Q: The target is a stress-response A/B barrel domain-containing protein from Ktedonobacteria: MIMHVVLLKPKSDTGEQELWTALQHVKELQQKIPGIVDVTIGKNLSISNNKGYLYGFVMIFLDEDHLKAYGPHPAHQVVAAELVRLCQDIIDFDINSSL

The starting antibody Fv is: VH: EVQLVESGGGLVQPGGSLRLSCAASGFTFSDFWMNWVRQAPGKGLEWVGEILTKVHGSTTHYAESVKGRFTISRDDSKNSLYLQMNSLKTEDTAVYYCARDRFGDSLDYDEDTYTSPWGQGTTVTVSS VL: DIVMTQTPLSLSVTPGQPASISCKSSQSLLVFFWYNYLNWVLQKPGQSPQRLIYEASNRDSGVPDRFSGSGSGTDFTLKISRVEAEDVGVYYCMQIMRGHTFGQGTKLEIK

Predicted starting complex, target first:
């Protein structure tokens, strides 16, 4: 399985409610896009070393082929465009979770 | 089939106000992000702003040149997009287009077209 | 904030010959989902603009396959393999990552 980890650094003027709404749309992608095993959204619990990445999500994919199909999927691109408008920076980190 | 028709343009003095409308038909208007784009005489295209769908909080974003003076709104029951322009300047003289964004709510992938239609435009002239 | 720079600003092409337009972004348009938030738009004489290419390389419905987009990050290219008379107009690249920003436009004319 592939673990797709995304860290979100909100803009200074981004409301917390706006960002939570966007994260709910990320969670909803599980029902719209094939091959998403699980989605966890949340606030970063790290206080001392979060570097302003206050929110994020972890998305588990069945395999690399489903992760590759996820990128161009129209539902994903709308949510991605929303997140980019709310955040000053975004980090993605993909690893194999079966190891 | 997909149509966008702008209206409400005209001649206005600097410091004045004007409200533009865009009537949408042929698609599920409430599912799409919408944009205003303008073109000054003999110049290139300039983005004015956007409004997202109700699912995305109907959030608006503006170009720096119009922020604080222009307000975008939508009425999904009337399939209409609006641009309220206040404190108009001569630099705001342009043809104003409404345009459907490619981004929208993905309730049905058959409606998630990559074609992004533009209206025919309405002319705003700000002159003393 | 994102500046889009097109080259050339004007292009005169013999029918049947290829054309190429470059677009450079002041910031990377390749976001965390590895897609480029870059579109190409054509405005034909006396007409409203129309979208040709989305996500740097995908043709919109009804766009002839002689049009192709390529590039990633900050550097993008629109190519026309064989220019036809109907291709005249002004071509814009447009970032859609943070609001929208257009390039200056490239006017394509037939020799």
């Amino acid at each position: 399985m592939i673990m797709h980890v995304v860290l979100l650094k909100p803009k200074s003027d981004t409301g917390e409610q706006e960002l939570w709404t966007a994260l709910q749309h990320v969670k909803e992608l599980q029902q719209k896009i094939p091959g998403i095993v699980d989605v966890t959204i949340g606030k970063n619990l790290s206080i001392s070393n979060n570097k302003g990445y206050l929110y994020g999500f972890v998305m588990i994919f069945l395999d690399e082929d489903h992760l590759k199909a996820y990128g161009p999927h129209p539902a994903h691109q709308v949510v991605a465009a929303e997140l980019v408008r709310l955040c000053q920076d975004i980090i993605d980190f993909d690893i194999n979770s079966s190891l | 089939e997909v149509q966008l028709v702008e209206s409400g343009g005209g001649l206005v003095q600097p410091g004045g106000s004007l409200r533009l409308s865009c009537a949408a038909s042929g698609f599920t208007f409430s599912d799409f992000w919408m944009n205003w784009v303008r073109q000054a005489p003999g110049k290139g295209l300039e983005w004015v702003g956007e409004i997202l769908t109700k699912v995305h909080g109907s959030t608006t974003h503006y170009a720096e040149s119009v922020k604080g003076r222009f307000t975008i709104s939508r009425d999904d029951s009337k399939n209409s997009l609006y641009l309220q322009m206040n404190s108009l300047k001569t630099e705001d003289t342009a043809v104003y287009y409404c345009a459907r964004d490619r981004f929208g709510d993905s309730l049905d992938y058959d409606e998630d077209t990559y074609t992004s239609p533009w209206g025919q435009g309405t002319t705003v002239t700000v002159s003393s | 904030d994102i500046v889009m720079t097109q080259t050339p600003l004007s292009l005169s092409v013999t029918p049947g010959q290829p054309a190429s337009i470059s677009c450079k972004s002041s910031q990377s348009l390749l976001v965390f989902f590895w897609y480029n938030y870059l579109n190409w738009v054509l405005q034909k004489p006396g007409q409203s603009p129309q979208r040709l290419i989305y996500e740097a390389s995908n043709r919109d419905s009804g766009v002839p396959d002689r049009f192709s987009g390529s590039g990633s990050g900050t550097d993008f290219t629109l190519k026309i393999s064989r220019v036809e008379a109907e291709d005249v107009g002004v071509y814009y690249c447009m970032q859609i990552m943070r609001g929208h920003t257009f390039g200056q436009g490239t006017k394509l004319e037939i020799k």

All structures and binding changes here are computed predictions, unconfirmed by measurement.

How does L:F33H rate: helpful, harmful or neutral?

A: It is predicted to help, and becomes the parent, the design to build on until another beats it. The phenylalanine only grazes target D92, whereas histidine packs against it and forms a hydrogen bond, suggesting that this acidic spot prefers a polar partner. H: and L: mark the antibody chains, each numbered sequentially; unprefixed residues are the target's.

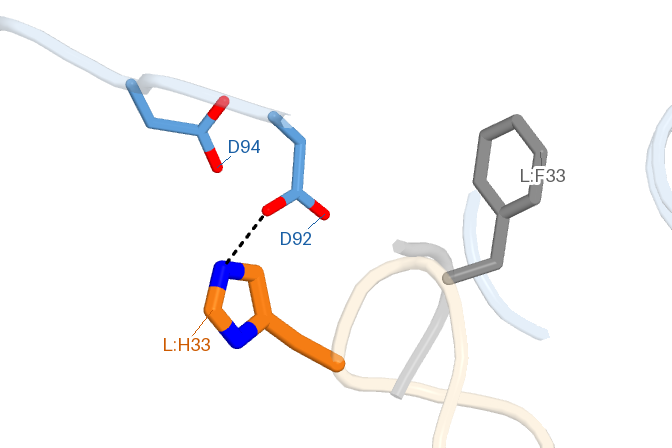
L:F33H, overlaid on the new pose, has the old side chain in gray, the new in orange and target D92 and D94 in blue. Throughout, dashed lines are the polar contacts of just the one model drawn; the text counts only contacts that most of the models share.

Q: Is H:F103L with L:Y35W a gain-of-binding variant?

A: No, it loses predicted binding. In the parent, H:F103 rests against Q77 and A81, while L:Y35 hydrogen-bonds to H76 and the backbone of G71 and Q77. Tryptophan may fit that network poorly, but the variant cannot be placed reliably, and either mutation could be responsible.

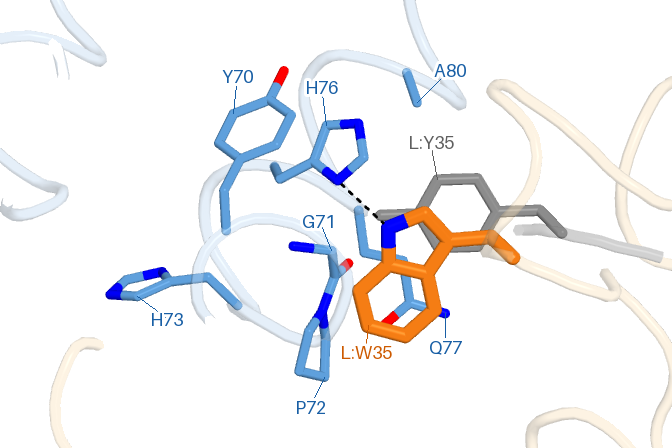
L:Y35W is shown with target G71, H76 and Q77.

Q: Does L:Y35M with L:H100Y leave binding unchanged?

A: No, modelled binding drops sharply. No dependable pose emerges, but methionine lacks the hydroxyl and ring that L:Y35 offers around H76. L:H100 only brushes R85, though its replacement may also contribute.

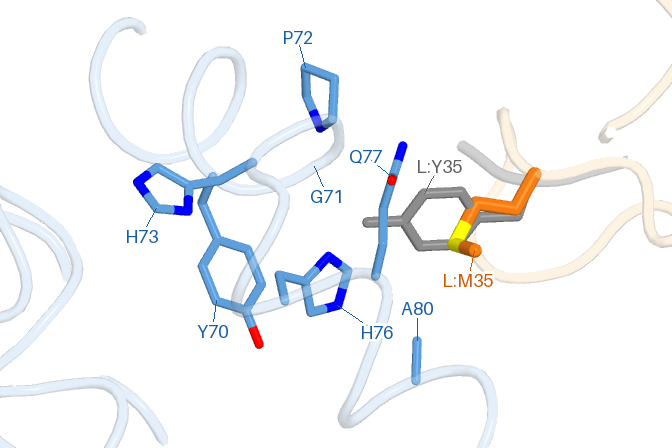
L:Y35M is shown with target G71, H76 and Q77.

Q: If we make H:H56R and L:H33R, do we lose affinity?

A: No, predicted affinity rises, making this the parent. H:H56 packs against E82 alone; arginine adds a salt bridge there, hydrogen-bonds to H25 and lies against H25 and V78. L:R33 trades the D92 contacts for a salt bridge to D94. Both long, positive side chains reach acidic partners, so either may drive the gain.

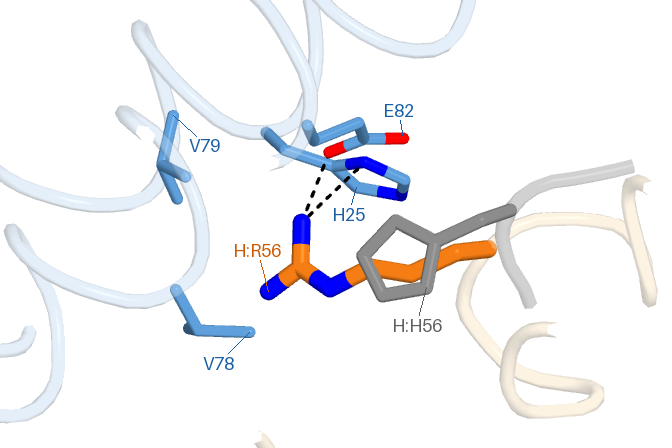
H:H56R is shown with target H25, V78 and E82.

Q: Does H:F103Y with L:W34V retain, exceed or fall short of the parent's binding?

A: It is predicted to fall short. L:W34 spreads across H4, L67, Y70, G71 and H76, whereas valine scarcely reaches G71. Tyrosine at H:103 keeps A81 but loses V78. Reduced packing is the likely cost.

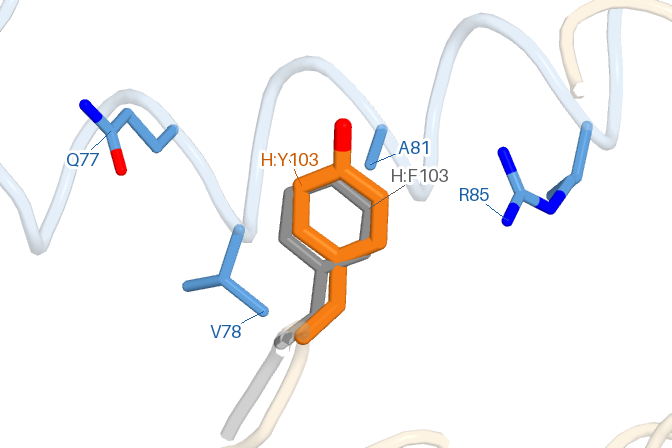
H:F103Y is shown with target V78 and A81.

Q: How would you rate H:Y109P with L:Y35H?

A: About neutral in the prediction, so the parent stays. Proline gives up packing on P74 and A75. Histidine at L:35 packs less but preserves the hydrogen bonds to H76 and the G71 backbone, which may be that position's main job.

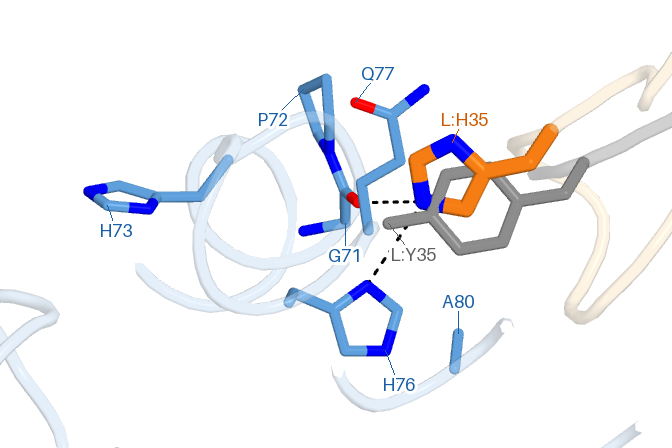
L:Y35H is shown with target G71, H76 and Q77.

Q: Should H:T59N with H:G104T count as a gain of binding?

A: Yes, computed binding improves, and both mutations carry forward. H:T59 hardly meets E18, while asparagine packs against it and makes a hydrogen bond, perhaps because its amide reaches farther. H:104 only skims V78 before and after. The contacts point to H:N59, but neither mutation is tested alone.

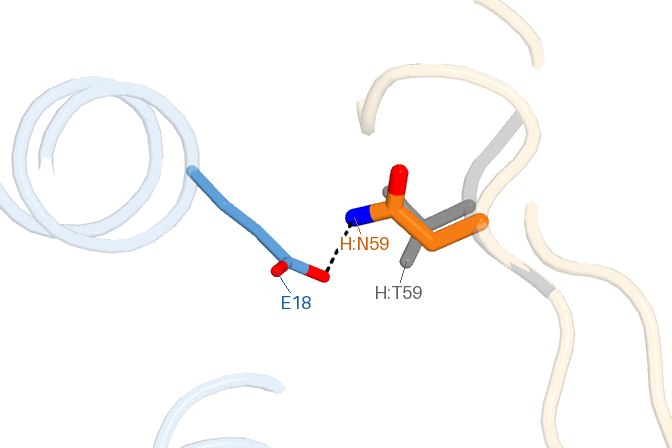
H:T59N is shown with target E18.

Q: Is binding unchanged by H:W33V?

A: No, predicted binding falls steeply. This CDR-H1 tryptophan covers V78, A81 and E82 on a target helix. Valine is probably too small to span that surface, although there is no trustworthy pose to inspect.

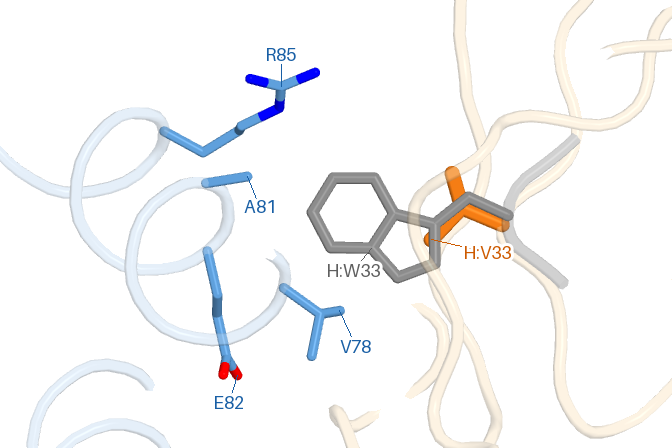
H:W33V is overlaid on the parent's pose beside target V78, A81 and E82.

Q: Do H:W33Y and H:R56W together cost affinity?

A: Yes, a great deal of predicted affinity. The variant's placement is uncertain, but tyrosine offers the helix a smaller ring, and tryptophan cannot reproduce the salt bridge from H:R56 to E82. Either could matter.

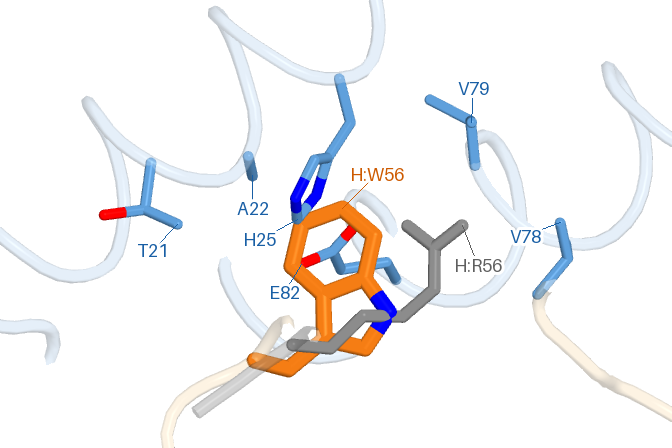
H:R56W is overlaid on the parent's pose beside target H25, V78 and E82.

Q: How does H:R56K with L:W34K measure up to the parent?

A: Its modelled binding falls far short, with no reliable pose. Lysine keeps the charge at H:56, but may not link H25 and E82 as arginine's broader tip does. At L:34, it puts a charge where a large ring lies against L67 and Y70.

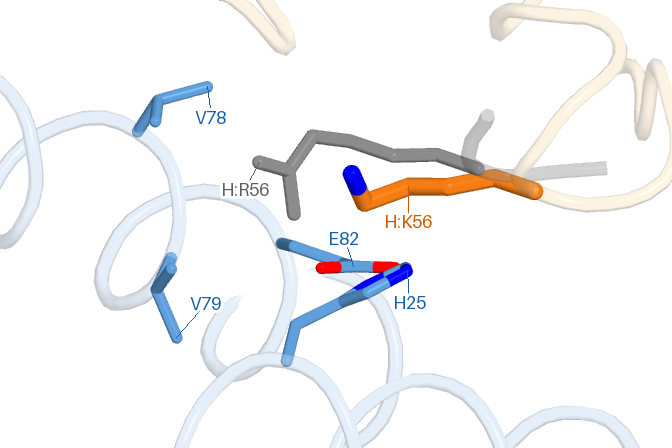
H:R56K is overlaid on the parent's pose beside target H25 and E82.

Q: Is H:W33Y with L:W34L helpful, harmful or neutral?

A: Very harmful to predicted binding. Two broad rings shrink at once, one over V78, A81 and E82, the other over the patch around Y70. Lost surface coverage is plausible, though the new contacts cannot be established.

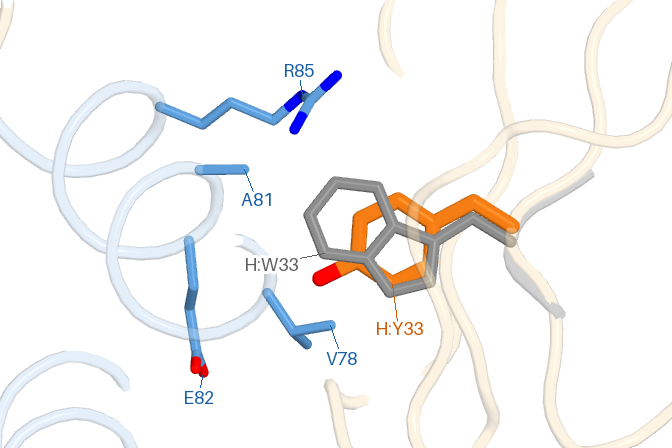
H:W33Y is shown with target V78, A81 and E82.

Q: Does H:R102D with H:F103Y gain binding?

A: No, it is expected to bind less well. Aspartate loses the hydrogen bond from H:R102 to Q77, and tyrosine keeps V78 and A81 but also lets go of Q77. A salt bridge appearing between H:D101 and R85 apparently does not compensate.

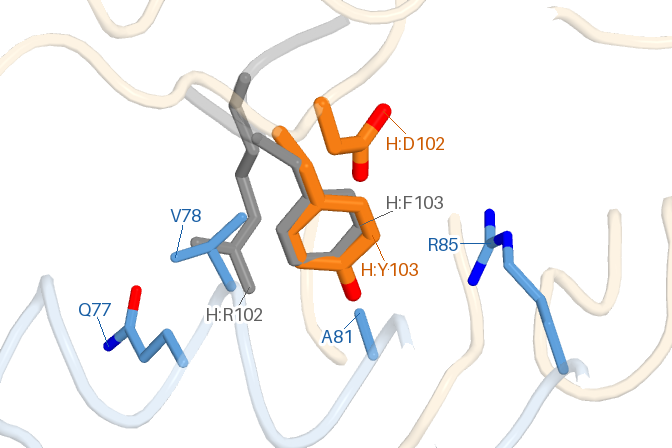
H:R102D and H:F103Y are shown with target Q77, V78 and A81.

Q: Does L:R98D leave binding unchanged?

A: Yes, predicted binding is about level, and the parent keeps arginine. Its hydrogen bonds to the backbone of V84, C87 and Q88 give way to a salt bridge between aspartate and K11. One interaction seems to offset the other.

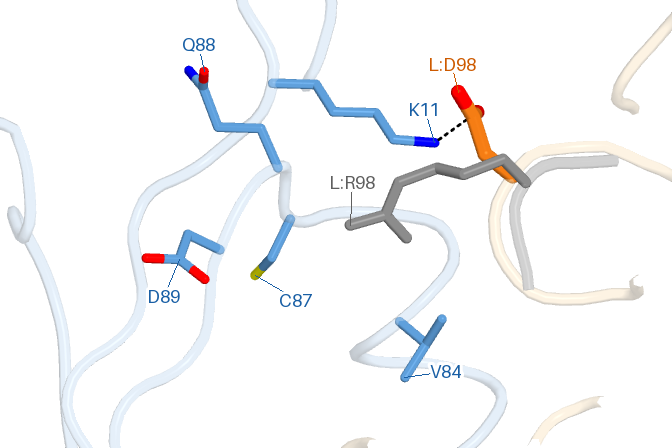
L:R98D is shown with target K11, V84, C87 and Q88.

Q: If we make H:R56H and L:H100F, does affinity fall?

A: Yes, computed affinity falls. Histidine still touches V78 and hydrogen-bonds to E82, but loses the salt bridge and the H25 contacts. Phenylalanine at L:100 gains packing on R85. This supports arginine at H:56 without isolating its effect.

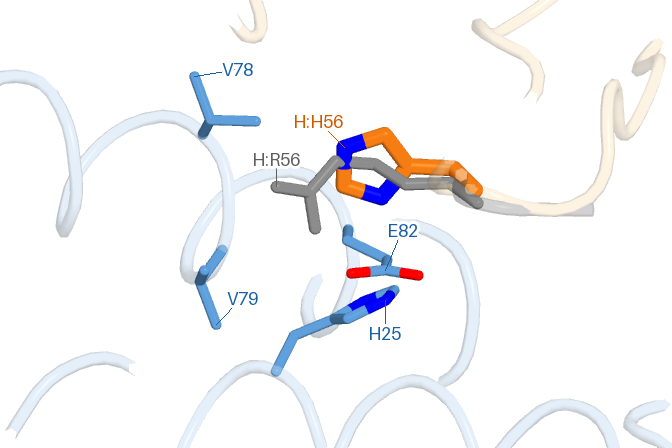
H:R56H is shown with target H25, V78 and E82.

Q: Does H:F103I with L:Y37I match, exceed or trail the parent?

A: It trails far behind in predicted binding. H:F103 lies across Q77, V78 and A81, and L:Y37 meets V84. Branched isoleucines may lack the reach of those flat rings, but the pose is too uncertain to tell.

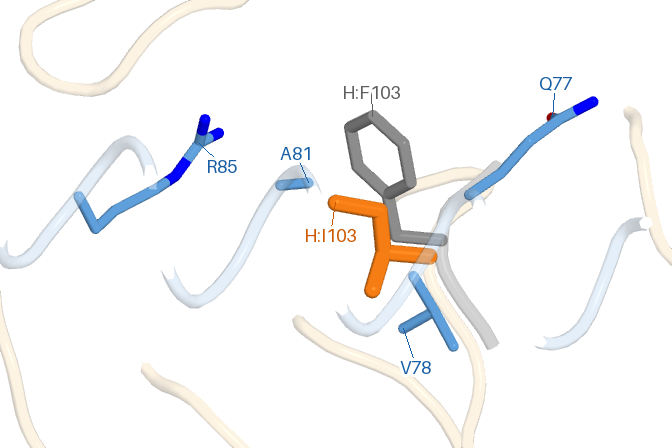
H:F103I is overlaid on the parent's pose beside target Q77, V78 and A81.

Q: How does L:V31F with L:W34M rate?

A: It hurts modelled binding. At L:31, contact moves from V84 to H76 and A80, while methionine touches K68 instead of the tryptophan's whole patch. L:F32 also shifts from A80 and L83 to H4 and L67, suggesting that CDR-L1 settles less favorably.

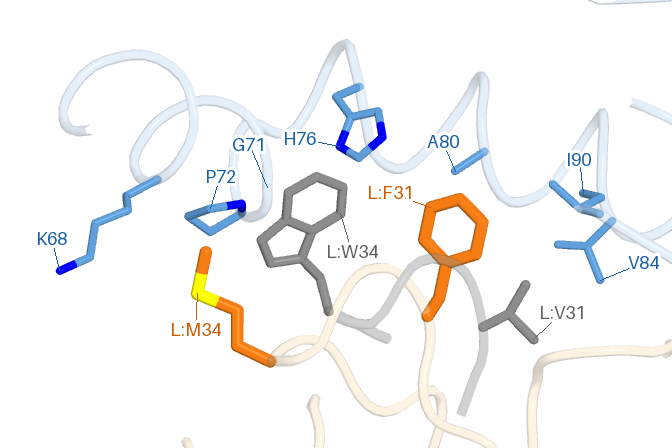
L:V31F and L:W34M are shown with target K68, H76, A80 and V84.

Q: Is L:F32V a gain-of-binding variant?

A: No, it loses predicted binding. Phenylalanine packs against A80, L83 and I90, while valine only skims A80, V84 and I90. This hydrophobic patch appears to need the larger side chain.

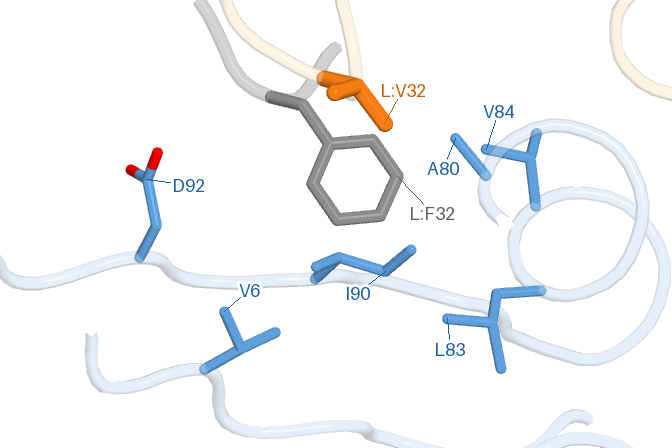
L:F32V is shown with target A80, L83 and I90.

Q: Does L:Y37I alone leave binding unchanged?

A: No, computed binding goes down. Tyrosine rests on V84, whereas isoleucine makes no lasting target contact, probably for lack of reach. The loss is smaller than when H:F103I accompanies it, implying that H:F103 contributes too.

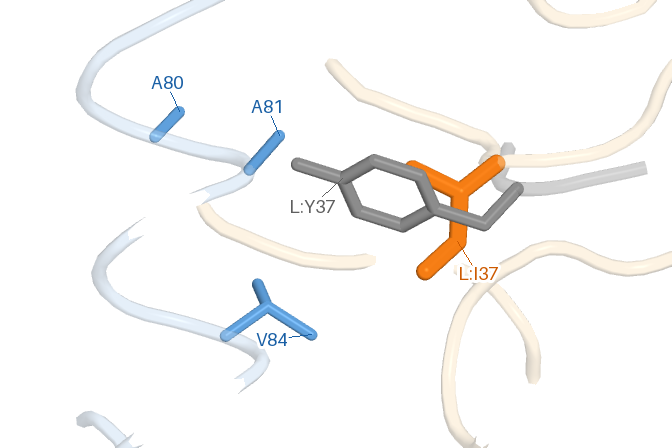
L:Y37I is shown with target A80, A81 and V84.

Q: Which design ranks best overall?

A: The one carrying H:H56R, H:T59N, H:G104T and L:F33R, predicted to bind far better than the start: VH: EVQLVESGGGLVQPGGSLRLSCAASGFTFSDFWMNWVRQAPGKGLEWVGEILTKVRGSNTHYAESVKGRFTISRDDSKNSLYLQMNSLKTEDTAVYYCARDRFTDSLDYDEDTYTSPWGQGTTVTVSS VL: DIVMTQTPLSLSVTPGQPASISCKSSQSLLVFRWYNYLNWVLQKPGQSPQRLIYEASNRDSGVPDRFSGSGSGTDFTLKISRVEAEDVGVYYCMQIMRGHTFGQGTKLEIK

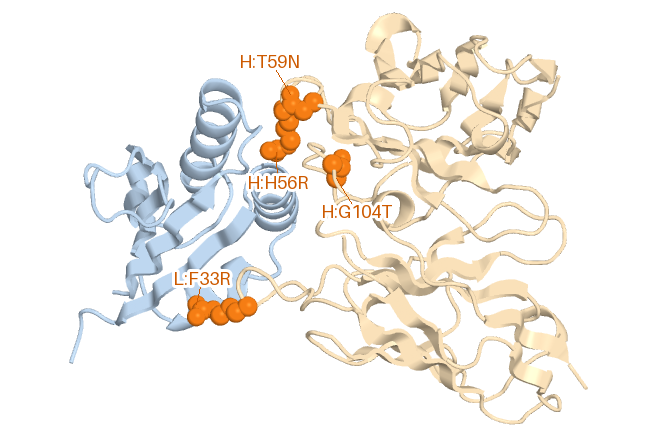
The final complex shows the target in pale blue, the binder in pale orange and side chains differing from the start as orange spheres.

Q: What does this target want from a binder?

A: The predictions favor a broad aromatic surface: H:W33 and H:F103 around V78 and A81, L:F32 against L83 and I90, L:W34 around Y70, and L:Y37 on V84. They also favor polar partners for the target's acids: arginine at H:56 for E82 and at L:33 for D94, and asparagine at H:59 for E18. A hydrogen-bonding ring, tyrosine or histidine, appears to suit L:35, H:R102 supplies a bond to Q77, and L:98 tolerates either charge.

They argue against shrinking the aromatic anchors or replacing H:R56. That evidence is most direct for H:W33, L:F32 and L:Y37, each changed alone; for the other anchors it rests on paired mutations.